User: The target is Sjogrens syndrome scleroderma autoantigen 1, from Nitrososphaerota.

Target sequence: MASRERDVVKRMSEALKAGGKMLAETCPVCGNPLFEIKGEMRCVSCDKPVVVVRDQTESGRALLPVVLSSIETIVVEKLDELSTRLASAVEVKEIEEIAEALDSLLALLMKSEELARVVRRKE

Starting binder: SPSLEERVERIAERMLRRGGDMTEIINAALDRALSLAESEDDYEIALATFMRVKMRFLEEQRRRAARRQ

In silico complex, binder last:
């Protein structure tokens, strides 16, 4: 647990050495400072893009690709975890529960990709 | 003699109050604070200290703005 703070500081150091700038804004998930690296706002603790919302209507349309990308990353990680559990599962009820969770996550991923296509076409 | 943390804190408090473009001021203050580091351990200490002071300063600014409403 004490090493988590050191890990965040090391990631901030790496961001600065890569030419990143520390921003005034903080990550809405973890509260650590955001960095701008190559024009992209990122949270070094969460290690993913973050978008700061200023205008609800315009921000919603502009932010959607970033938010969808973040969701997809999380879903892929969960699919990987569940596939590992499925490989070792032996009870029929456990297999059914894992399969149901996989189905739901794949459906979510399909919806996310569909929305991403709609947003990209408009830009 | 003041510690590295005390020196970093003093720099951050002084520079962040200057106003203007916050990203420019934050990174100018950060560069100044990190220049005090003479080792990798110092660099990490300075960075962690600066982060804490910056977050405290901006939280105070948000609270002052909320009270005016």
């Amino acid at each position: 647990m004490a090493s988590r703070e050191r890990d965040v500081v090391k990631r901030m150091s790496e961001a600065l050495k890569a030419g990143g700038k520390m921003l005034a804004e903080t990550c809405p998930v973890c509260g650590n400072p955001l960095f701008e690296i190559k024009g992209e706002m990122r949270c070094v603790s969460c290690d993913k893009p973050v978008v700061v919302v200023r205008d609800q209507t315009e921000s919603g349309r502009a932010l959607l690709p970033v938010v969808l990308s973040s969701i997809e990353t999380i879903v892929v990680e969960k699919l990987d975890e569940l596939s590992t559990r499925l490989a070792s599962a032996v009870e029929v009820k456990e297999i059914e529960e894992i399969a149901e969770a996989l189905d739901s996550l794949l459906a979510l991923l399909m919806k996310s990709e569909e929305l991403a296509r709609v947003v990209r076409r408009k830009e | 003699s003041p510690s590295l943390e005390e020196r970093v804190e003093r720099i951050a408090e002084r520079m962040l109050r200057r106003g203007g473009d916050m990203t420019e001021i934050i990174n100018a203050a950060l560069d100044r604070a990190l220049s005090l580091a003479e080792s990798e351990d110092d660099y990490e200490i300075a960075l962690a200290t600066f982060m804490r002071v910056k977050m405290r300063f901006l939280e105070e600014q948000r609270r002052r703005a909320a009270r005016r409403q």

Model: All structures and outcomes here are a model's predictions, plausible but untested by experiment.

User: What does L47N do to the starting binder?

Model: L47N is predicted to bind far worse. L47, on the binder's third helix, nestles against target V9, M12, S13 and L16. With asparagine, the model cannot place the binder reliably, probably because a short polar amide suits this largely hydrophobic patch poorly.

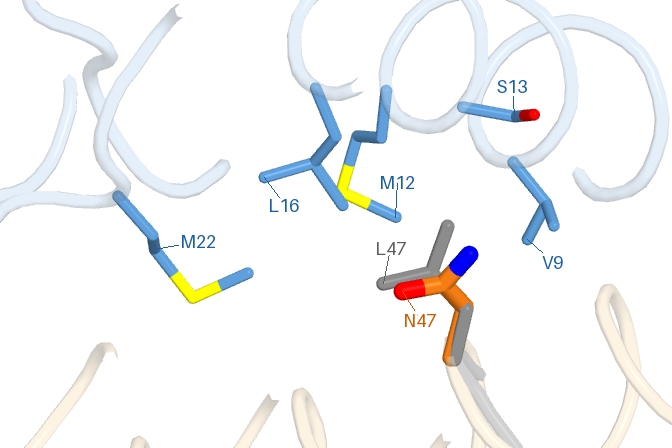
L47N overlaid on the starting pose near target V9, M12, S13 and L16, with the old side chain gray, the new one orange and target residues blue. Here and below, any dashes link polar atoms that lie close in one sampled model; the text counts only contacts that most of the models share.

User: What about K54L?

Model: K54L is predicted to bind about as well as the start, which remains the baseline. Binder K54 touches target M22 and hydrogen-bonds to the backbone of target loop residues L23 and A24. Leucine loses those bonds and only grazes target M22 and P33. The contacts do not explain why this costs so little.

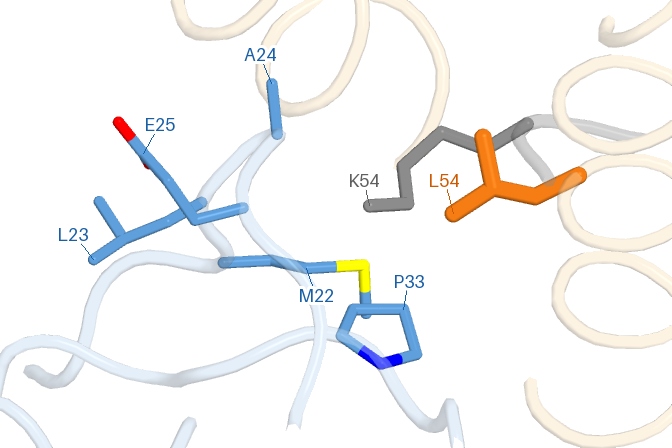
K54L beside target M22, L23, A24 and P33.

User: How does E44L/K54R/R64E fare?

Model: This mutant is expected to enhance affinity and becomes the baseline. R54 keeps lysine's backbone hydrogen bonds and adds one to target E25, plausibly because arginine's broad tip can reach several carbonyls. L44 meets target V9 and K10 as glutamate does, and position 64 has no lasting contact either way. No single substitution can take the credit.

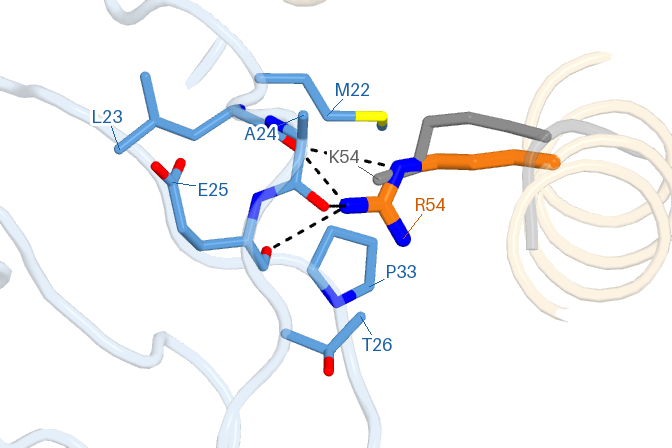
K54R with target L23, A24, E25 and P33.

User: And E5P/M51T on that baseline?

Model: E5P/M51T is superior by the score, so both substitutions carry forward. Binder position 5, on the first helix, makes no steady contact before or after. T51 touches target M12 and P33 just as methionine does. A compact side chain may fit more comfortably there, but the contacts leave the gain unexplained.

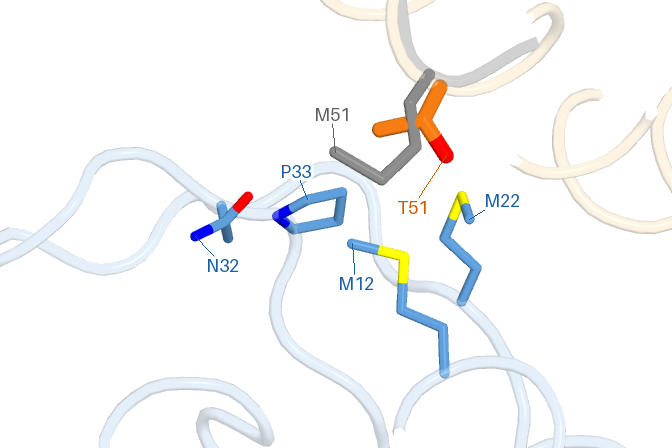
M51T near target M12, M22, N32 and P33.

User: What happens with L30W/L44I?

Model: The pair is less likely to bind, by the model. On the second helix, W30 retains leucine's contacts with target L16 and M22, while I44 keeps target K10 but loses V9. Binder R54 also lets go of target A24. Either tryptophan's bulk or isoleucine's branching could disturb the fit.

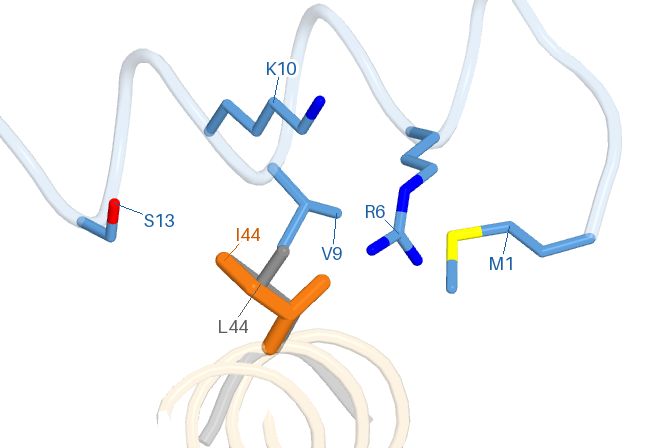
L44I beside target R6, V9 and K10.

User: What does M22F/A48H do?

Model: M22F/A48H is expected to leave affinity about unchanged and is not kept. Binder M22 rests on target A24, which phenylalanine only brushes. H48 touches target M1 and V9 as alanine does, suggesting that this position has room for a larger side chain.

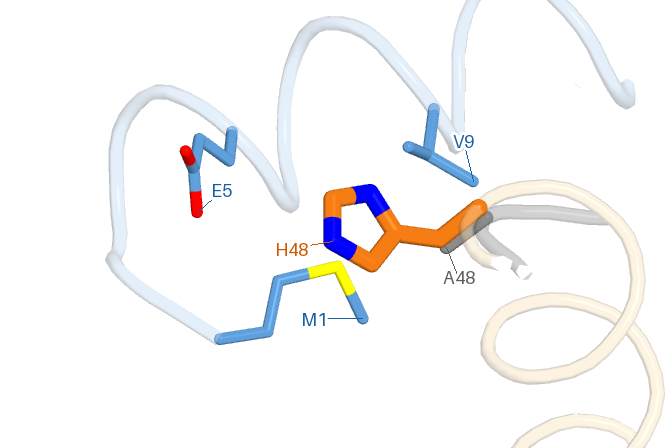
A48H with target M1, E5 and V9.

User: How about M22G/N27Q/E40D?

Model: This mutant is far inferior by the score. Q27 preserves asparagine's contact with target K21 and its hydrogen bond to the backbone of target M22. However, binder G22 scarcely reaches target A24, and the shorter D40 loses glutamate's salt bridge to target K17. Glycine may also loosen the second helix, though these effects cannot be separated.

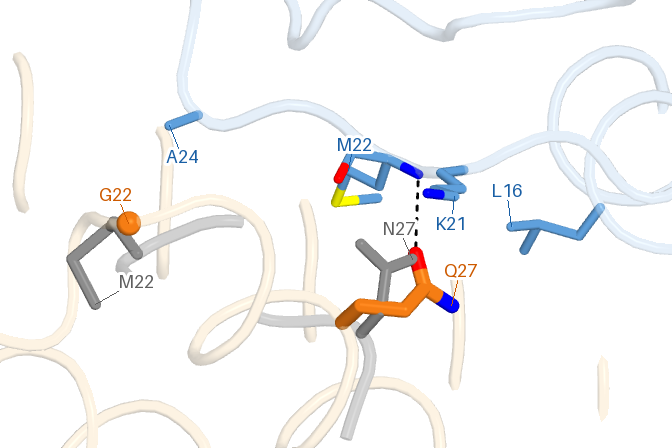
N27Q and M22G near target L16, K21, M22 and A24.

User: What is predicted for I26A/I45L/R52N?

Model: It is predicted to bind worse. Binder I26 covers target M22 and A24, which alanine no longer reaches. N52 gives up arginine's salt bridge with target E5, and L45 loses a faint contact with target M1. Lost hydrophobic cover and lost charge pairing are both plausible causes.

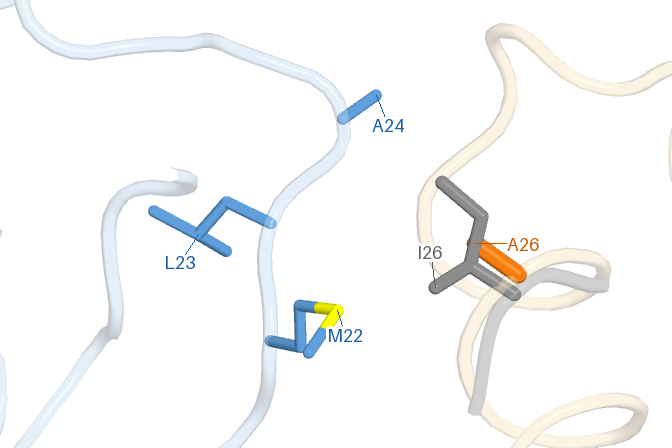
I26A beside target M22, L23 and A24.

User: And L47K?

Model: L47K is expected to reduce affinity sharply. Leucine's fit against target V9, M12, S13 and L16 gives way to a complex with no dependable arrangement. Burying lysine's charge among mostly nonpolar side chains is probably too costly.

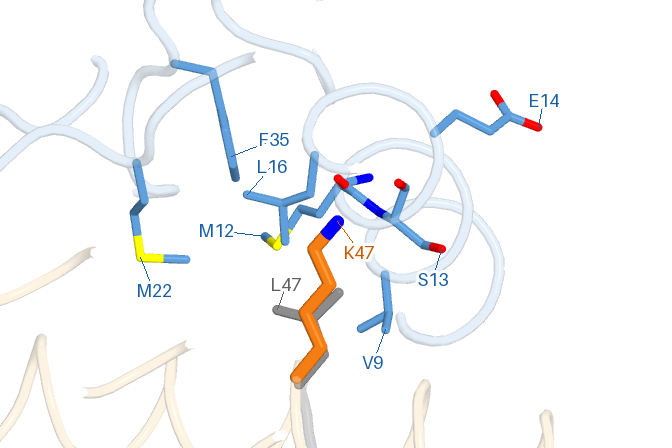
L47K overlaid on the baseline pose, among target V9, M12, S13 and L16.

User: What does M55G do?

Model: M55G is predicted to bind better and joins the baseline. Binder M55, on the third helix, only skims target G31, and glycine makes no steady contact. Removing the side chain might let neighbouring residues settle against the target, but the contacts do not establish a cause.

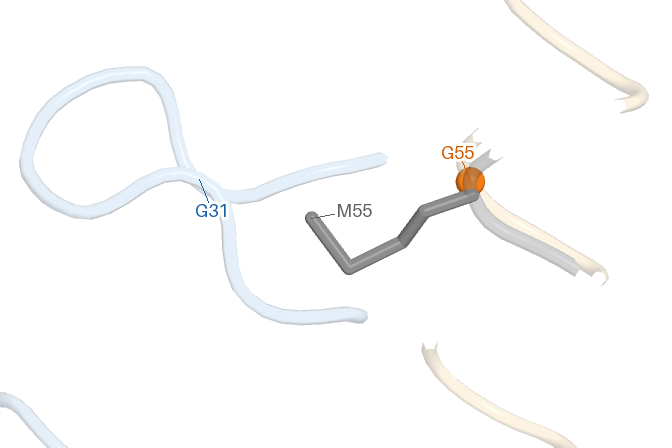
M55G near target G31.

User: How does L44G compare with that baseline?

Model: L44G is inferior by the score. Leucine lies against target V9 and K10, whereas glycine hardly meets V9. Binder D41 also loses its salt bridge to target R6, and binder A48 parts from target V9. Leucine probably supplies both nonpolar contact and helix stability here.

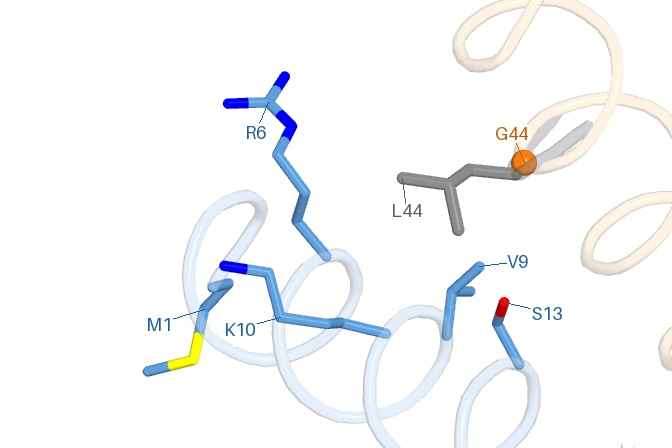
L44G with target R6, V9 and K10.

User: What about D42E/L44E/T51I?

Model: The model makes this mutant less likely to bind. E44 keeps target V9 but loses K10, I51 retains threonine's contacts with target M12 and P33, and position 42 stays out of steady contact. The salt bridge from binder D41 to target R6 disappears again. Losing L44 may matter, although it is not isolated here.

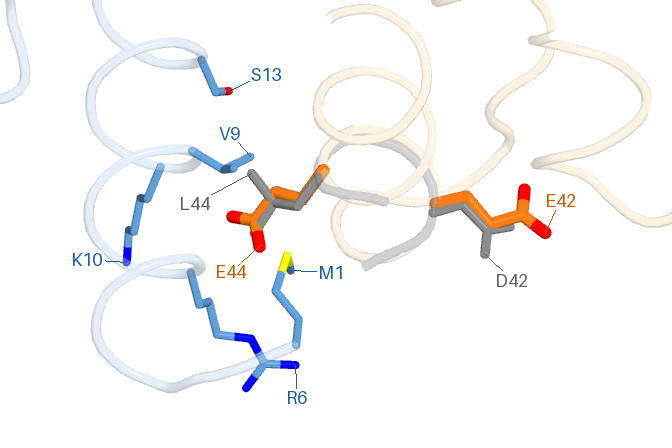
L44E and D42E shown with target R6, V9 and K10.

User: What happens with N27I/Y43L/L44D?

Model: N27I/Y43L/L44D is predicted to bind much worse. In the baseline, N27 hydrogen-bonds to the backbone of target M22, Y43 leans on target S13, and L44 covers target V9 and K10. The mutant has no trustworthy docked position. Isoleucine's side chain cannot make that hydrogen bond, and aspartate offers little nonpolar surface, so several losses may combine.

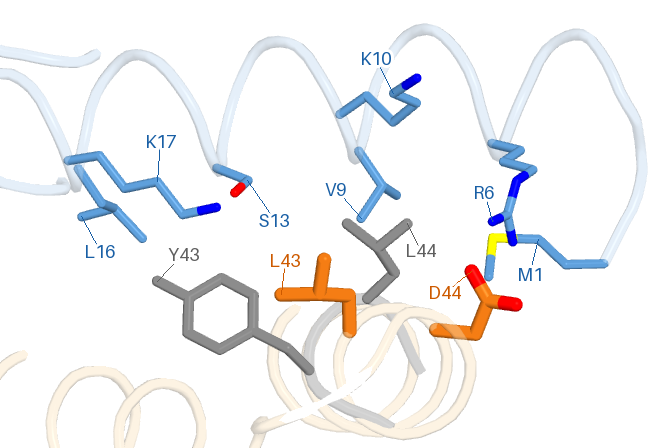
L44D and Y43L overlaid on the baseline pose, near target V9, K10 and S13.

User: And F50L?

Model: F50L is roughly level by the score, so the baseline keeps F50. Its ring touches target M22, a contact that the smaller leucine loses, while binder L44 gains one with target R6. The ring's contact therefore seems dispensable.

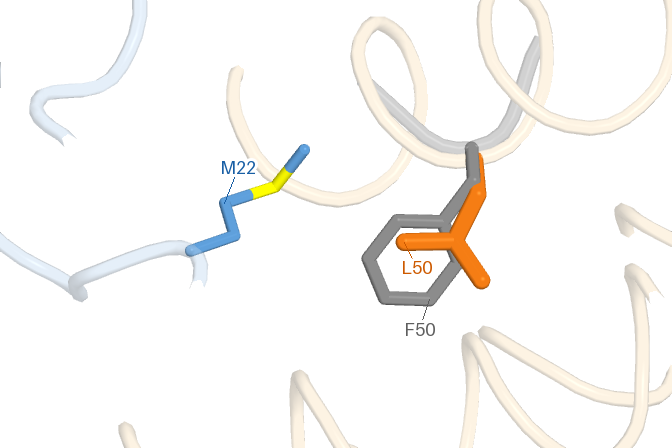
F50L beside target M22.

User: What does I45L do alone?

Model: I45L is about as likely to bind as the baseline, by the model, and is not adopted. Only isoleucine's glancing contact with target M1 disappears. This points to I26A or R52N as the likelier trouble in I26A/I45L/R52N, although the baseline has since changed.

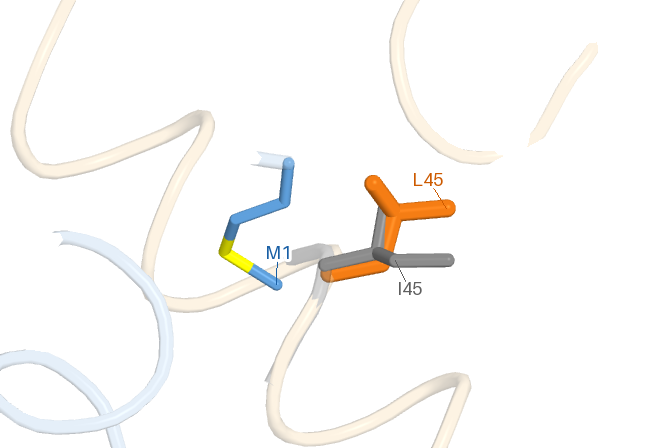
I45L near target M1.

User: How does L47F/L58K fare?

Model: The pair is expected to reduce affinity greatly. F47 keeps leucine's partners and adds target M22, while K58 trades packing against target A24 for a hydrogen bond to its backbone. Elsewhere, binder E40 loses its salt bridge to target K17. The larger ring may wedge the helix out of place, but K58 could also contribute.

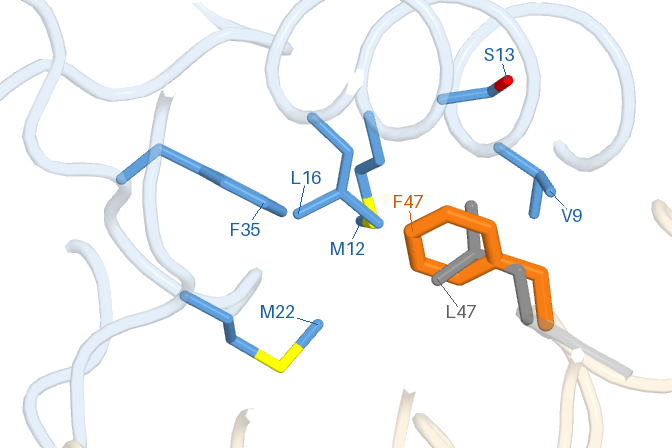
L47F among target V9, M12, S13, L16 and M22.

User: What about A48Y/R54G?

Model: A48Y/R54G is predicted to bind worse. Y48 keeps alanine's contact with target V9, reaches target M1 and hydrogen-bonds to target E5. G54, however, loses all of arginine's contacts, including the backbone bonds to target L23, A24 and E25. That loss plausibly outweighs anything tyrosine adds.

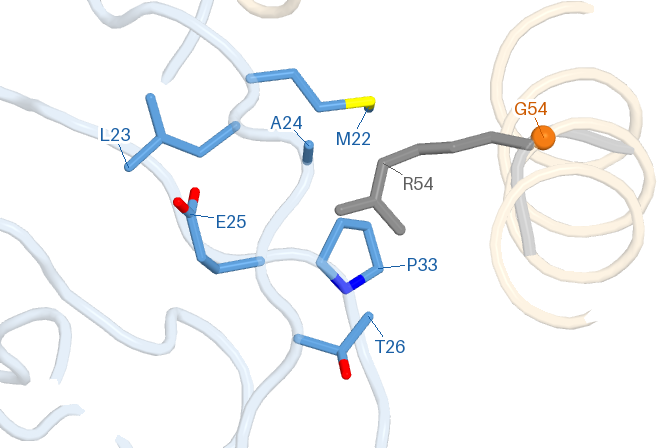
R54G with target M22, L23, A24, E25 and P33.

User: And T51L?

Model: By the score, T51L is inferior. Leucine keeps threonine's contacts with target M12 and P33 and adds M22. Meanwhile, binder A48 parts from target V9, R52 from target E5, and R54 from target M22. Extra bulk may displace these neighbours, which fits the direction of the mutants containing M51T and T51I.

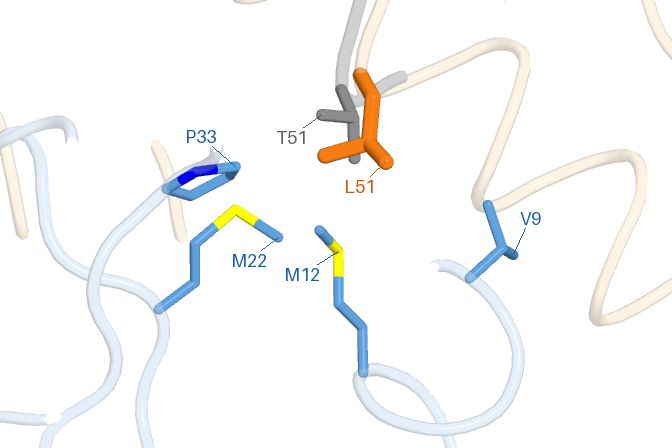
T51L beside target V9, M12, M22 and P33.

User: Which design is best overall, and what does this target want from a binder?

Model: The best carries E5P/E44L/M51T/K54R/M55G/R64E. It is predicted to bind far better than the start, with a confidently modelled interface.

Final binder: SPSLPERVERIAERMLRRGGDMTEIINAALDRALSLAESEDDYLIALATFTRVRGRFLEEQRREAARRQ

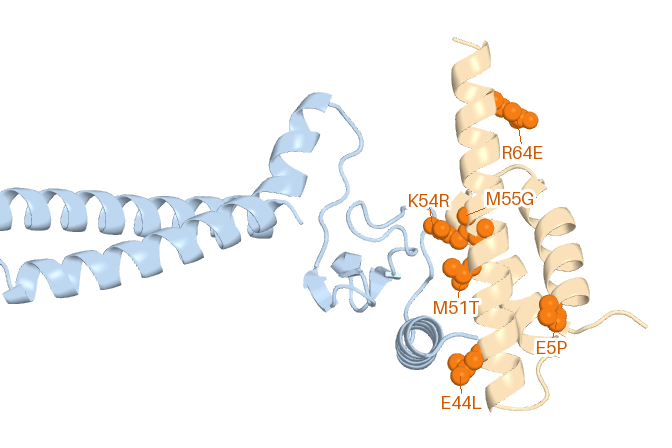
The whole final complex, with the target pale blue, the binder pale orange and side chains that differ from the start as orange spheres.

The predictions favor a hydrophobic centre on the binder's third helix, with L47 against target V9, M12 and L16, and L44 over target V9 and K10. From the second helix, I26 and L30 cover target M22 while N27 hydrogen-bonds to its backbone.

Around that centre, they favor a compact threonine at binder position 51 and glycine over methionine at 55. A long hydrogen-bond donor, R54, appears to suit the target backbone from L23 to E25, though its support comes from combined substitutions, and leucine does about as well as lysine there. Binder E40, D41 and R52 pair with target K17, R6 and E5, respectively, and seem worth keeping, although none is tested alone. Binder positions 45 and 50 tolerate leucine.

Above all, the predictions argue against polar or charged residues at binder position 47. They also disfavor glycine at 44 and leucine at 51 and, less certainly, acidic residues at 44 and aromatic rings at 30 or 47.